# Mutating a nanobody against CbpM

The target was chaperone modulatory protein CbpM from Betaproteobacteria.

Target sequence: MRTPNQRHSHEEWEHTTEEVDLKIVQLAVMCNIRLLEPGVINRVLDNDTSLCHSDHQGAFEQLRGMVFLHYEIQKRLAGELGAADAAEVVARVRQHLLVRVGTQLGTPR

Starting nanobody, numbered sequentially along the chain: QVQLQESGGGLVQAGGSLRLSCAVSGIKLRYAIVYWYRQAPGKQRELVAIITVDGDAHYADSAKGRFTISRDNTKNTVYLQMDNLKPEDTAVYYCNAAIVLQEYWGQGTQVTVSS

Backbone model:
Amino acid sequence: MRTPNQRHSHEEWEHTTEEVDLKIVQLAVMCNIRLLEPGVINRVLDNDTSLCHSDHQGAFEQLRGMVFLHYEIQKRLAGELGAADAAEVVARVRQHLLVRVGTQLGTPR
Amino acid sequence: QVQLQESGGGLVQAGGSLRLSCAVSGIKLRYAIVYWYRQAPGKQRELVAIITVDGDAHYADSAKGRFTISRDNTKNTVYLQMDNLKPEDTAVYYCNAAIVLQEYWGQGTQVTVSS
Repeated sequence: MRTPNQRHSHEEWEHTTEEVDLKIVQLAVMCNIRLLEPGVINRVLDNDTSLCHSDHQGAFEQLRGMVFLHYEIQKRLAGELGAADAAEVVARVRQHLLVRVGTQLGTPR
Repeated sequence: QVQLQESGGGLVQAGGSLRLSCAVSGIKLRYAIVYWYRQAPGKQRELVAIITVDGDAHYADSAKGRFTISRDNTKNTVYLQMDNLKPEDTAVYYCNAAIVLQEYWGQGTQVTVSS
């Protein structure tokens, strides 16, 4: 039987997820990328360097790296908390960040 | 514009099987985490299954051993194979696709399991 102290709290997972997603927001702003426009994240992951001026390619590479880290965290989150709790953490962080920074990301209209 | 369309629901006898589909347009599904939820009348919506970007599947306890989530990225579609259905599986089933800071919902498909 595993010890209780090996489980991450809901709060610890929210913090970790939020830190990564906040960095994604900051990097998208640096690159002048409208992250919330439908399909833009797909283009970032496909390494569409035309989204970002040559002066900001280092930030674009970091943005891609942080998006991949986001998915790795979600994989671990689902494995550790179970499906229902994982979905709740992700939804709560998404909503919290959109309230704080949604306008900076180019809210879709 | 992004659209998610569930299909494959219907009426089935207990012990039967259904395969639900969630067809996605407007985004590449290969970069999305996809969830199946269900909601029965008078109950809260509950998670049924998750499939990650890597293709790993996770299930709610009520679904383990009976349901299988899968994806076909070439068809931009996620599936929920439901076997050994029980009356308590009766619900509207929804797909939800999440891509960093964004989520999209389908309108749902009704599954009704008669005894």

All structures and binding outcomes described here were predicted by computation rather than measured.

## H to Y at position 58

Changing H to Y at position 58, in CDR2, left predicted binding about the same. H58 had rested against the target's A78, and the tyrosine reached G79 as well. These small residues probably offered little extra surface for a larger ring to bury. The starting design remained the baseline.

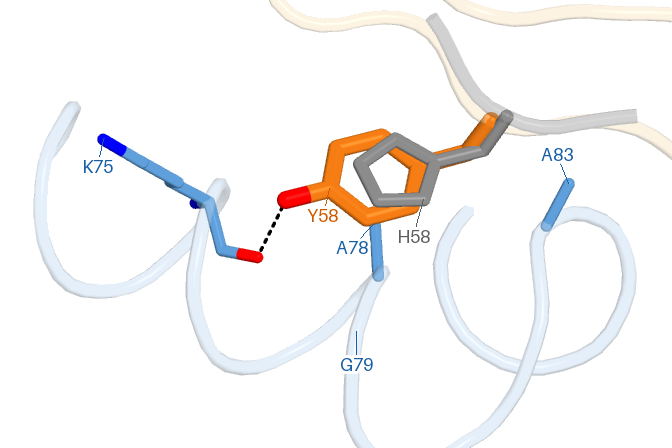
H to Y at position 58, with the old side chain gray, the new one orange and target residues K75, A78, G79 and A83 blue. These views use one predicted model apiece and draw its polar contacts as dashes; a bond that most other predictions lack is treated as absent in the text.

## Y to P at position 35

With Y to P at position 35, in CDR1, the nanobody was far less likely to bind, by the model. Y35 had lain against the target's A87, but the variant could not be placed reliably. Proline removes both the ring and a backbone hydrogen-bond donor, so it may have disturbed the nanobody's fold along with the contact.

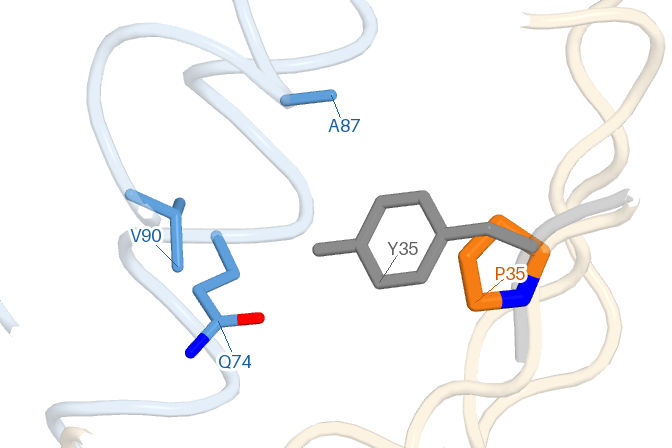
Y to P at position 35, overlaid on the earlier pose, with target Q74, A87 and V90.

## D to I at position 56

The CDR2 mutation D to I at position 56 scored about level with the baseline and was not kept. D56 had formed a salt bridge with the target's K75, whereas isoleucine found no lasting partner. Elsewhere, the binder's I33 left target Y71, and its D54 no longer sat near the like-charged target E72. The bridge seemed dispensable, perhaps because D54 also paired with K75.

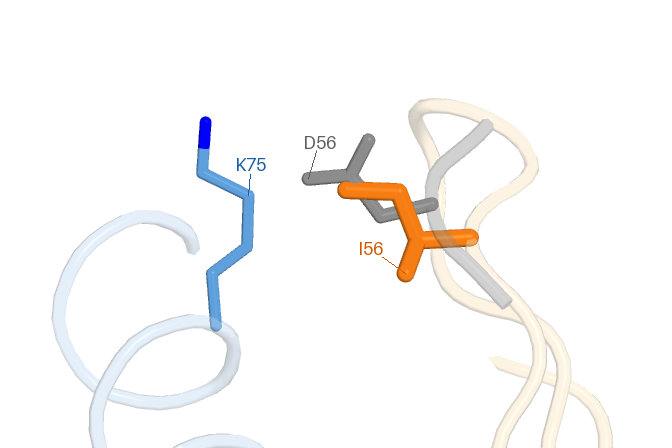
D to I at position 56, beside target K75.

## Y to W at position 35

Y to W at position 35 was predicted to diminish binding sharply. Tyrosine's contact with target A87 gave way to an uncertain binding arrangement. Tryptophan is also aromatic, but its double ring may have been too bulky for the space.

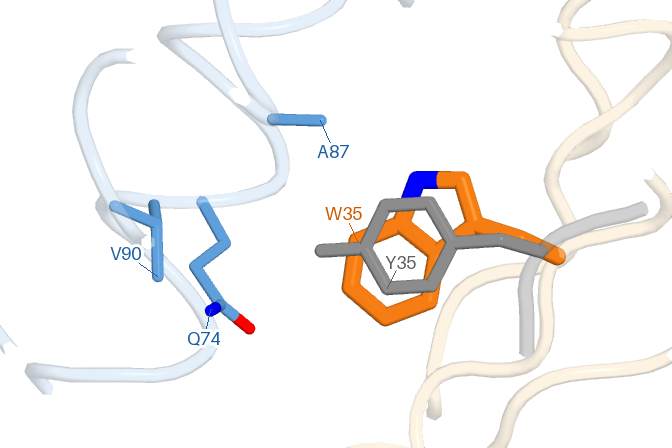
Y to W at position 35, near target Q74, A87 and V90.

## Y to K at position 31

Predicted binding was much weaker after Y to K at position 31, in CDR1. Y31 had nestled against the target's N42, L45 and D46, hydrogen-bonded to D46, and made a backbone hydrogen bond with Y71. Lysine could in principle pair with D46, yet no dependable pose emerged. A flexible, charged chain was apparently a poor substitute for a flat ring tipped with a hydroxyl.

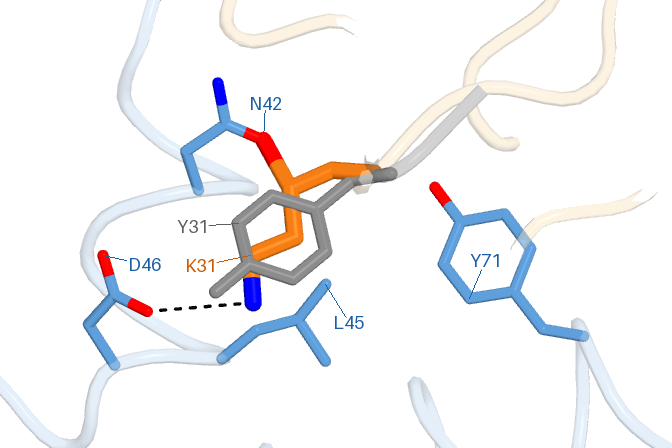
Y to K at position 31, among target N42, L45, D46 and Y71.

## V to K at position 100

The variant with V to K at position 100, in CDR3, was far inferior by the score. V100 had fitted against the target's I24, H70 and Y71, and with lysine the model could not settle on a placement. Putting a long, charged side chain in these largely nonpolar surroundings was probably costly.

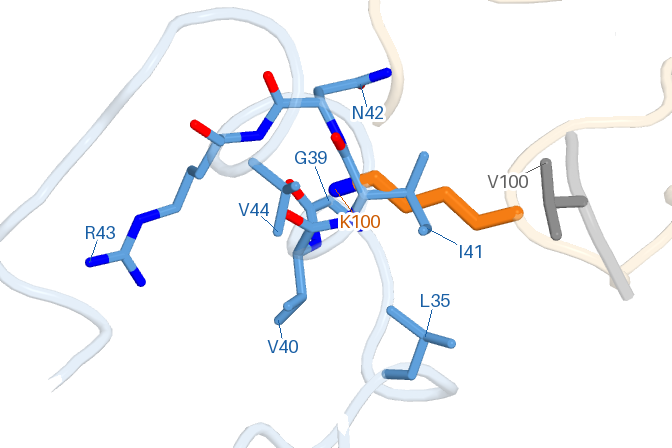
V to K at position 100, overlaid on the earlier pose, with target L35 and the stretch from G39 to V44.

## Y to F at position 35

Y to F at position 35 made the nanobody less likely to bind, by the model. Phenylalanine kept the ring that had met target A87, yet the pose became uncertain. Only the hydroxyl was missing, which suggested that it mattered, although it had shown no hydrogen bond to the target that would explain why.

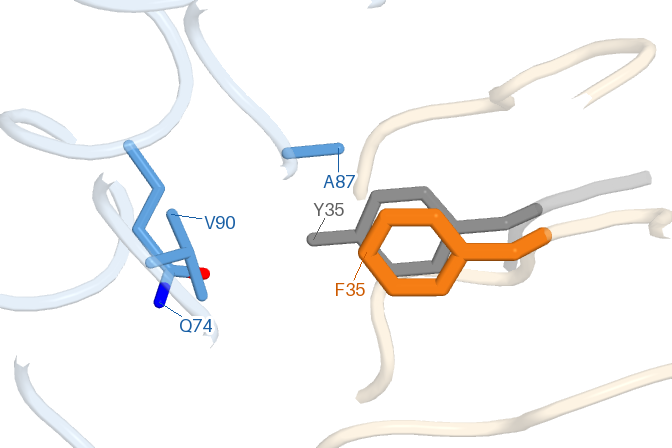
Y to F at position 35, near target Q74, A87 and V90.

## I to M at position 99

I to M at position 99, in CDR3, was predicted to boost binding. Both side chains touched the target's I41, so the contacts alone did not explain the gain. Methionine is hydrophobic but unbranched, and may have settled more comfortably against that residue. This variant became the baseline.

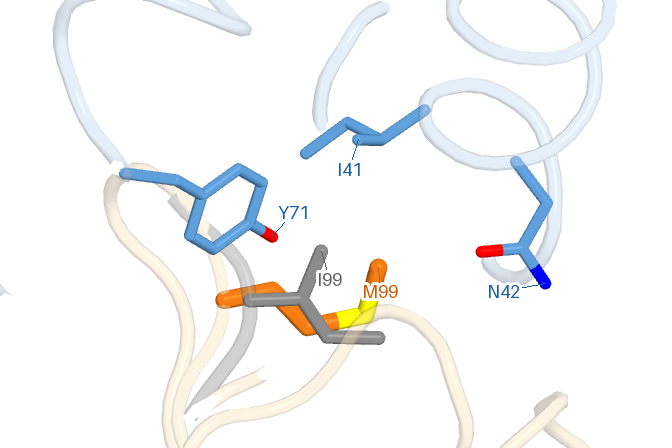
I to M at position 99, near target I41, N42 and Y71.

## I to T at position 33

Adding I to T at position 33, in CDR1, gave a variant that was superior by the score. Isoleucine had leaned on the target's Y71 and Q74, whereas the smaller threonine hydrogen-bonded to Q74. A hydroxyl plausibly suited the glutamine's polar amide better than a hydrocarbon did. The new baseline carried both T33 and M99.

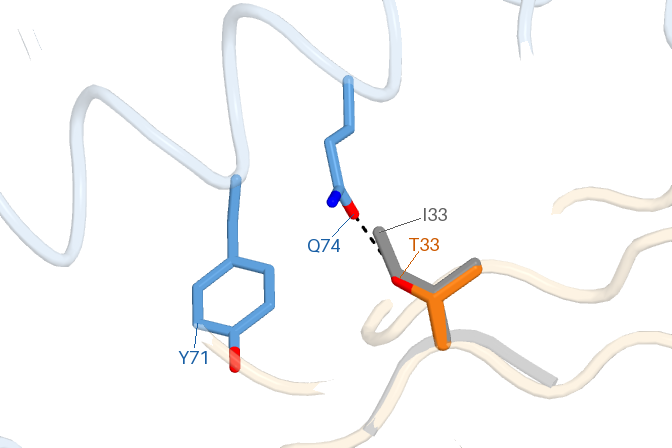
I to T at position 33, beside target Y71 and Q74.

## Y to I at position 31

Predicted binding weakened with Y to I at position 31. Isoleucine kept the contacts with target N42 and L45 and the backbone hydrogen bond with Y71, and it also reached I41, but it lost D46 entirely. The binder's K28 gained contact with target N42, and its Q102 a hydrogen bond to the backbone of target L36. These additions apparently could not replace tyrosine's hold on D46.

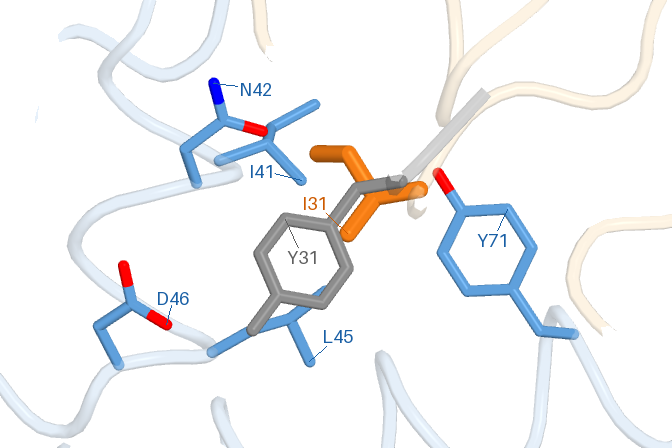
Y to I at position 31, among target I41, N42, L45, D46 and Y71.

## I to D at position 50

I to D at position 50, in CDR2, proved inferior by the score. Isoleucine had sat against the target's A83, which aspartate only grazed. The binder's framework residue L47 also lost target A87, although K28 gained contact with N42. An alanine-rich surface offers a carboxylate no partner, which likely accounted for the decline.

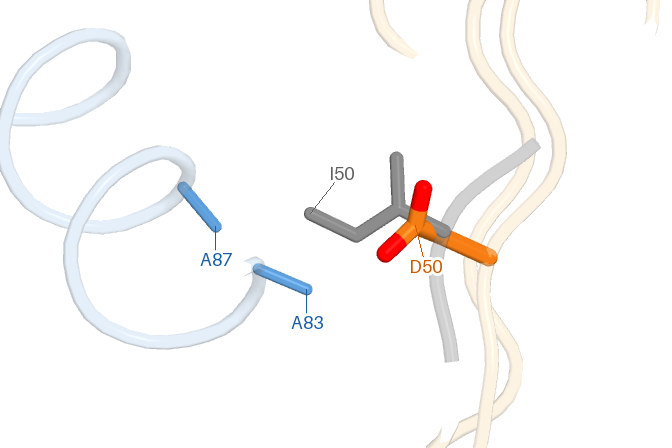
I to D at position 50, near target A83 and A87.

## Y to F at position 31

By the model, Y to F at position 31 lowered the likelihood of binding. The ring still met target N42, L45 and D46, the backbone bond with Y71 survived, and the binder's K28 gained contact with N42. What disappeared was the hydrogen bond to D46. As isoleucine had also lost this bond, the comparison pointed to tyrosine's hydroxyl as important.

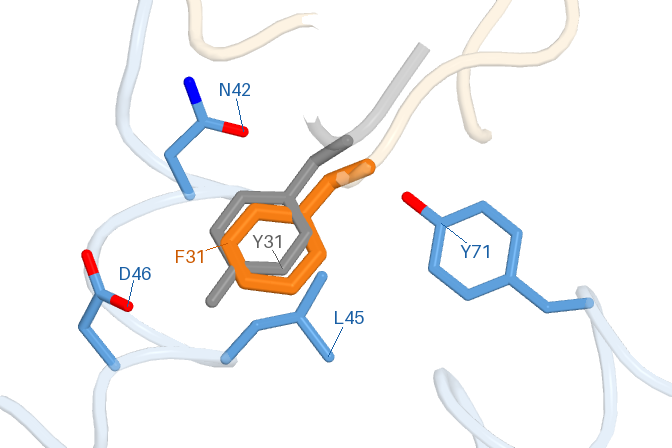
Y to F at position 31, among target N42, L45, D46 and Y71.

## L to R at position 101

L to R at position 101, in CDR3, left predicted binding far weaker. Leucine had made a hydrophobic contact with the target's L97, while the arginine variant had no trustworthy pose. As at position 100, a long, charged side chain seemed ill suited to a nonpolar patch.

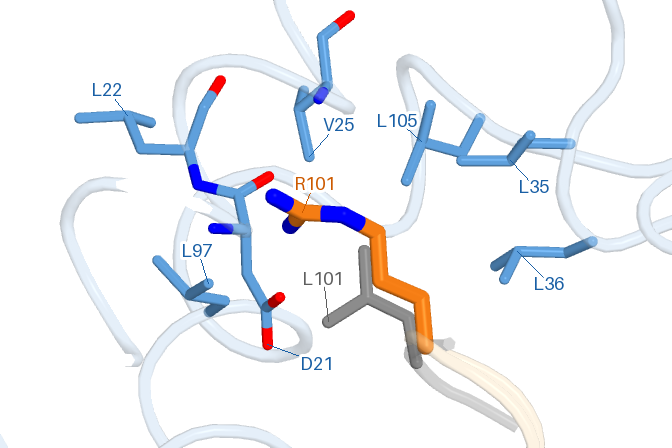
L to R at position 101, overlaid on the earlier pose, with target residues including L35, L36, L97 and L105.

## Q to E at position 102

Q to E at position 102, in CDR3, was predicted to boost binding greatly. Glutamine had touched the target's L36 and hydrogen-bonded to the backbone of L35. Glutamate lay along L36, P38 and G39 and hydrogen-bonded to the backbone of G39, V40 and I41, where a target loop turns into a helix. The first turn of a helix exposes backbone NH groups and carries a partial positive charge, so a carboxylate probably capped it well.

The neighboring binder residues engaged more closely too: V100 gained a backbone hydrogen bond with target R94, and L101 reached target L35 and L98. E102 joined T33 and M99 in the baseline.

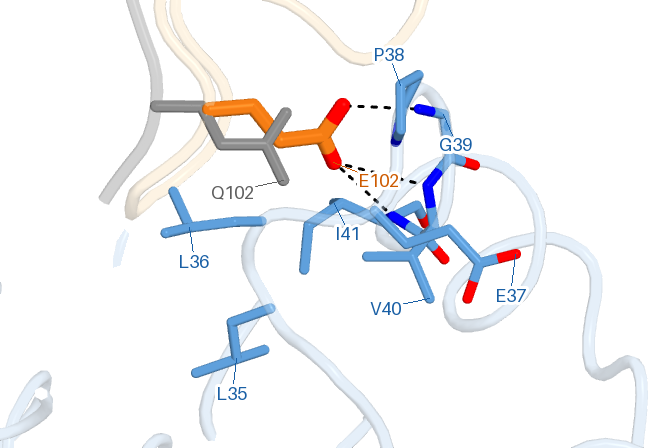
Q to E at position 102, along the target stretch from L35 to I41.

## Y to W at position 104

Y to W at position 104, in CDR3, was far inferior by the score. Tyrosine had only brushed the target's P38 and G39, and tryptophan held no consistent contact. The binder's V100 also lost target I41 and its backbone bond with R94, while E102 lost P38. The larger ring may have shifted CDR3, showing how a peripheral residue can matter through its neighbors.

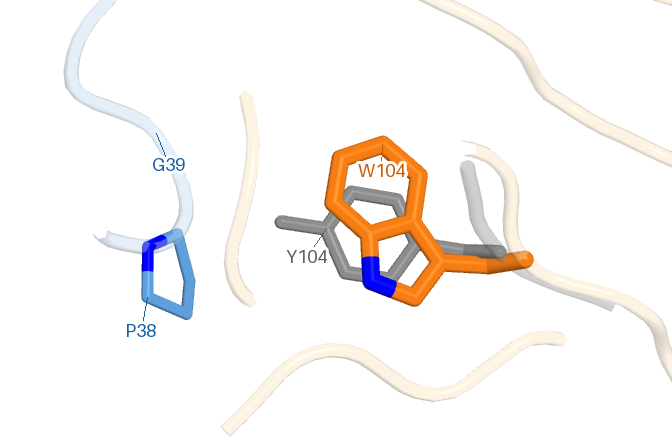
Y to W at position 104, near target P38 and G39.

## D to G at position 54

Predicted binding hardly changed with D to G at position 54, in CDR2, and the baseline stood. The aspartate's salt bridge with target K75 vanished, and glycine made no persistent contact. This mirrored position 56 and suggested that either aspartate could be spared, though they were never removed together.

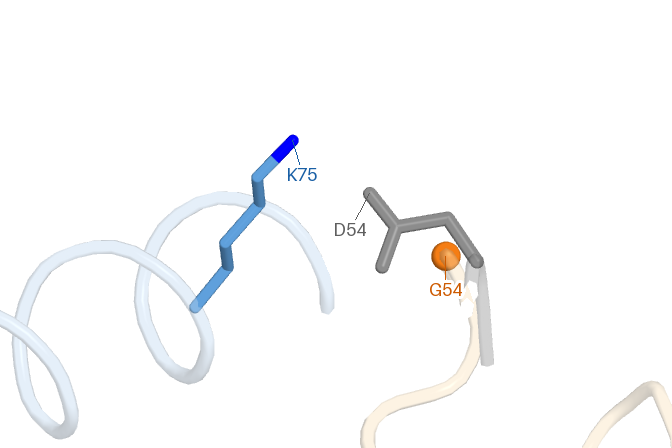
D to G at position 54, beside target K75.

## M to L at position 99

M to L at position 99 was roughly equal by the score, so methionine stayed. In this baseline M99 touched target I41 and N42, while leucine touched only I41. The binder's L101 also traded target L98 for L105. Unlike the original isoleucine, neither methionine nor leucine branches right beside the backbone, which may be what this position preferred.

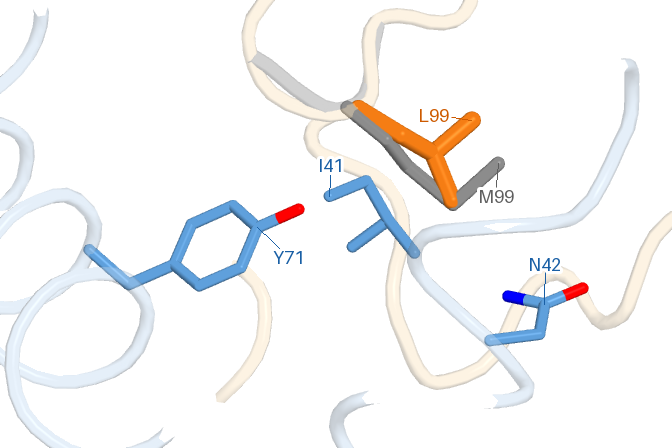
M to L at position 99, near target I41, N42 and Y71.

## Y to I at position 35

The model rated the variant with Y to I at position 35 much less likely to bind. The shorter isoleucine scarcely reached target A87, and the binder's L47 lost its contact there too. With proline, tryptophan and phenylalanine also faring poorly, this site seemed to need tyrosine's particular combination of size and hydroxyl.

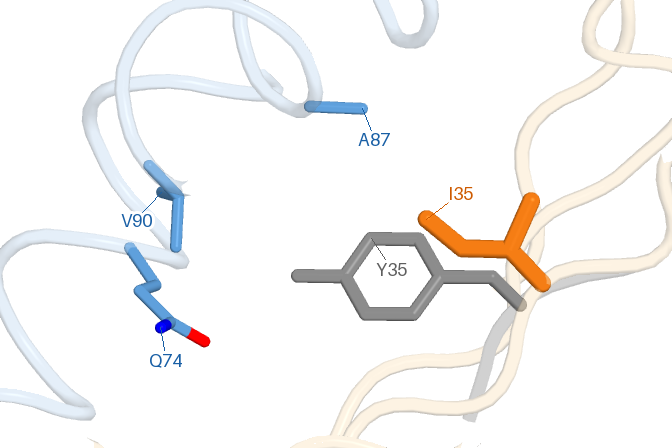
Y to I at position 35, near target Q74, A87 and V90.

## The final design

The best design combined I to T at position 33, I to M at position 99 and Q to E at position 102. It was far superior to the start by the score, and its interface was predicted with confidence.

Final sequence: QVQLQESGGGLVQAGGSLRLSCAVSGIKLRYATVYWYRQAPGKQRELVAIITVDGDAHYADSAKGRFTISRDNTKNTVYLQMDNLKPEDTAVYYCNAAMVLEEYWGQGTQVTVSS

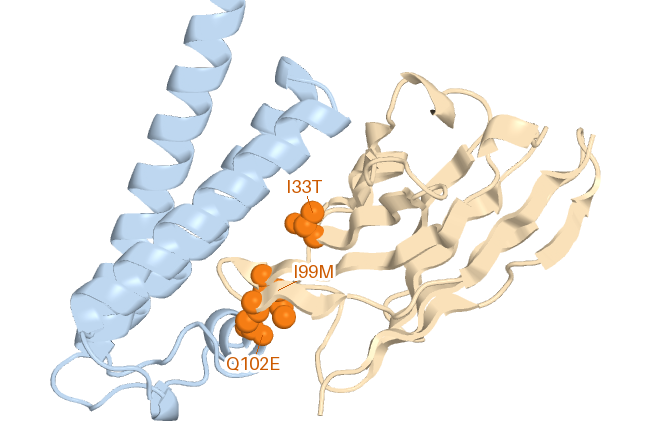
The whole final complex, with the target pale blue, the binder pale orange and the side chains that differ from the start as orange spheres.

## What the predictions favored against CbpM

In CDR3, the predictions favored glutamate at position 102, against the target backbone from G39 to I41. Before it came a hydrophobic run: methionine or leucine at 99 against target I41, valine at 100 against I24, I41 and H70, and leucine at 101 against L35, L97 and L98.

In CDR1, they favored tyrosine at 31 to hydrogen-bond with target D46, a small polar threonine at 33 for Q74, and tyrosine at 35 against A87. In CDR2, nonpolar isoleucine at 50 suited target A83, while positions 54, 56 and 58 each tolerated the substitution tried. The binder's K28 and E103 formed salt bridges with target D46 and R94, but were never varied.

The changes to avoid, according to the model, were positive charges at 100 or 101, aspartate at 50, tryptophan at 104, and replacing the tyrosine at 31 or 35, even with phenylalanine.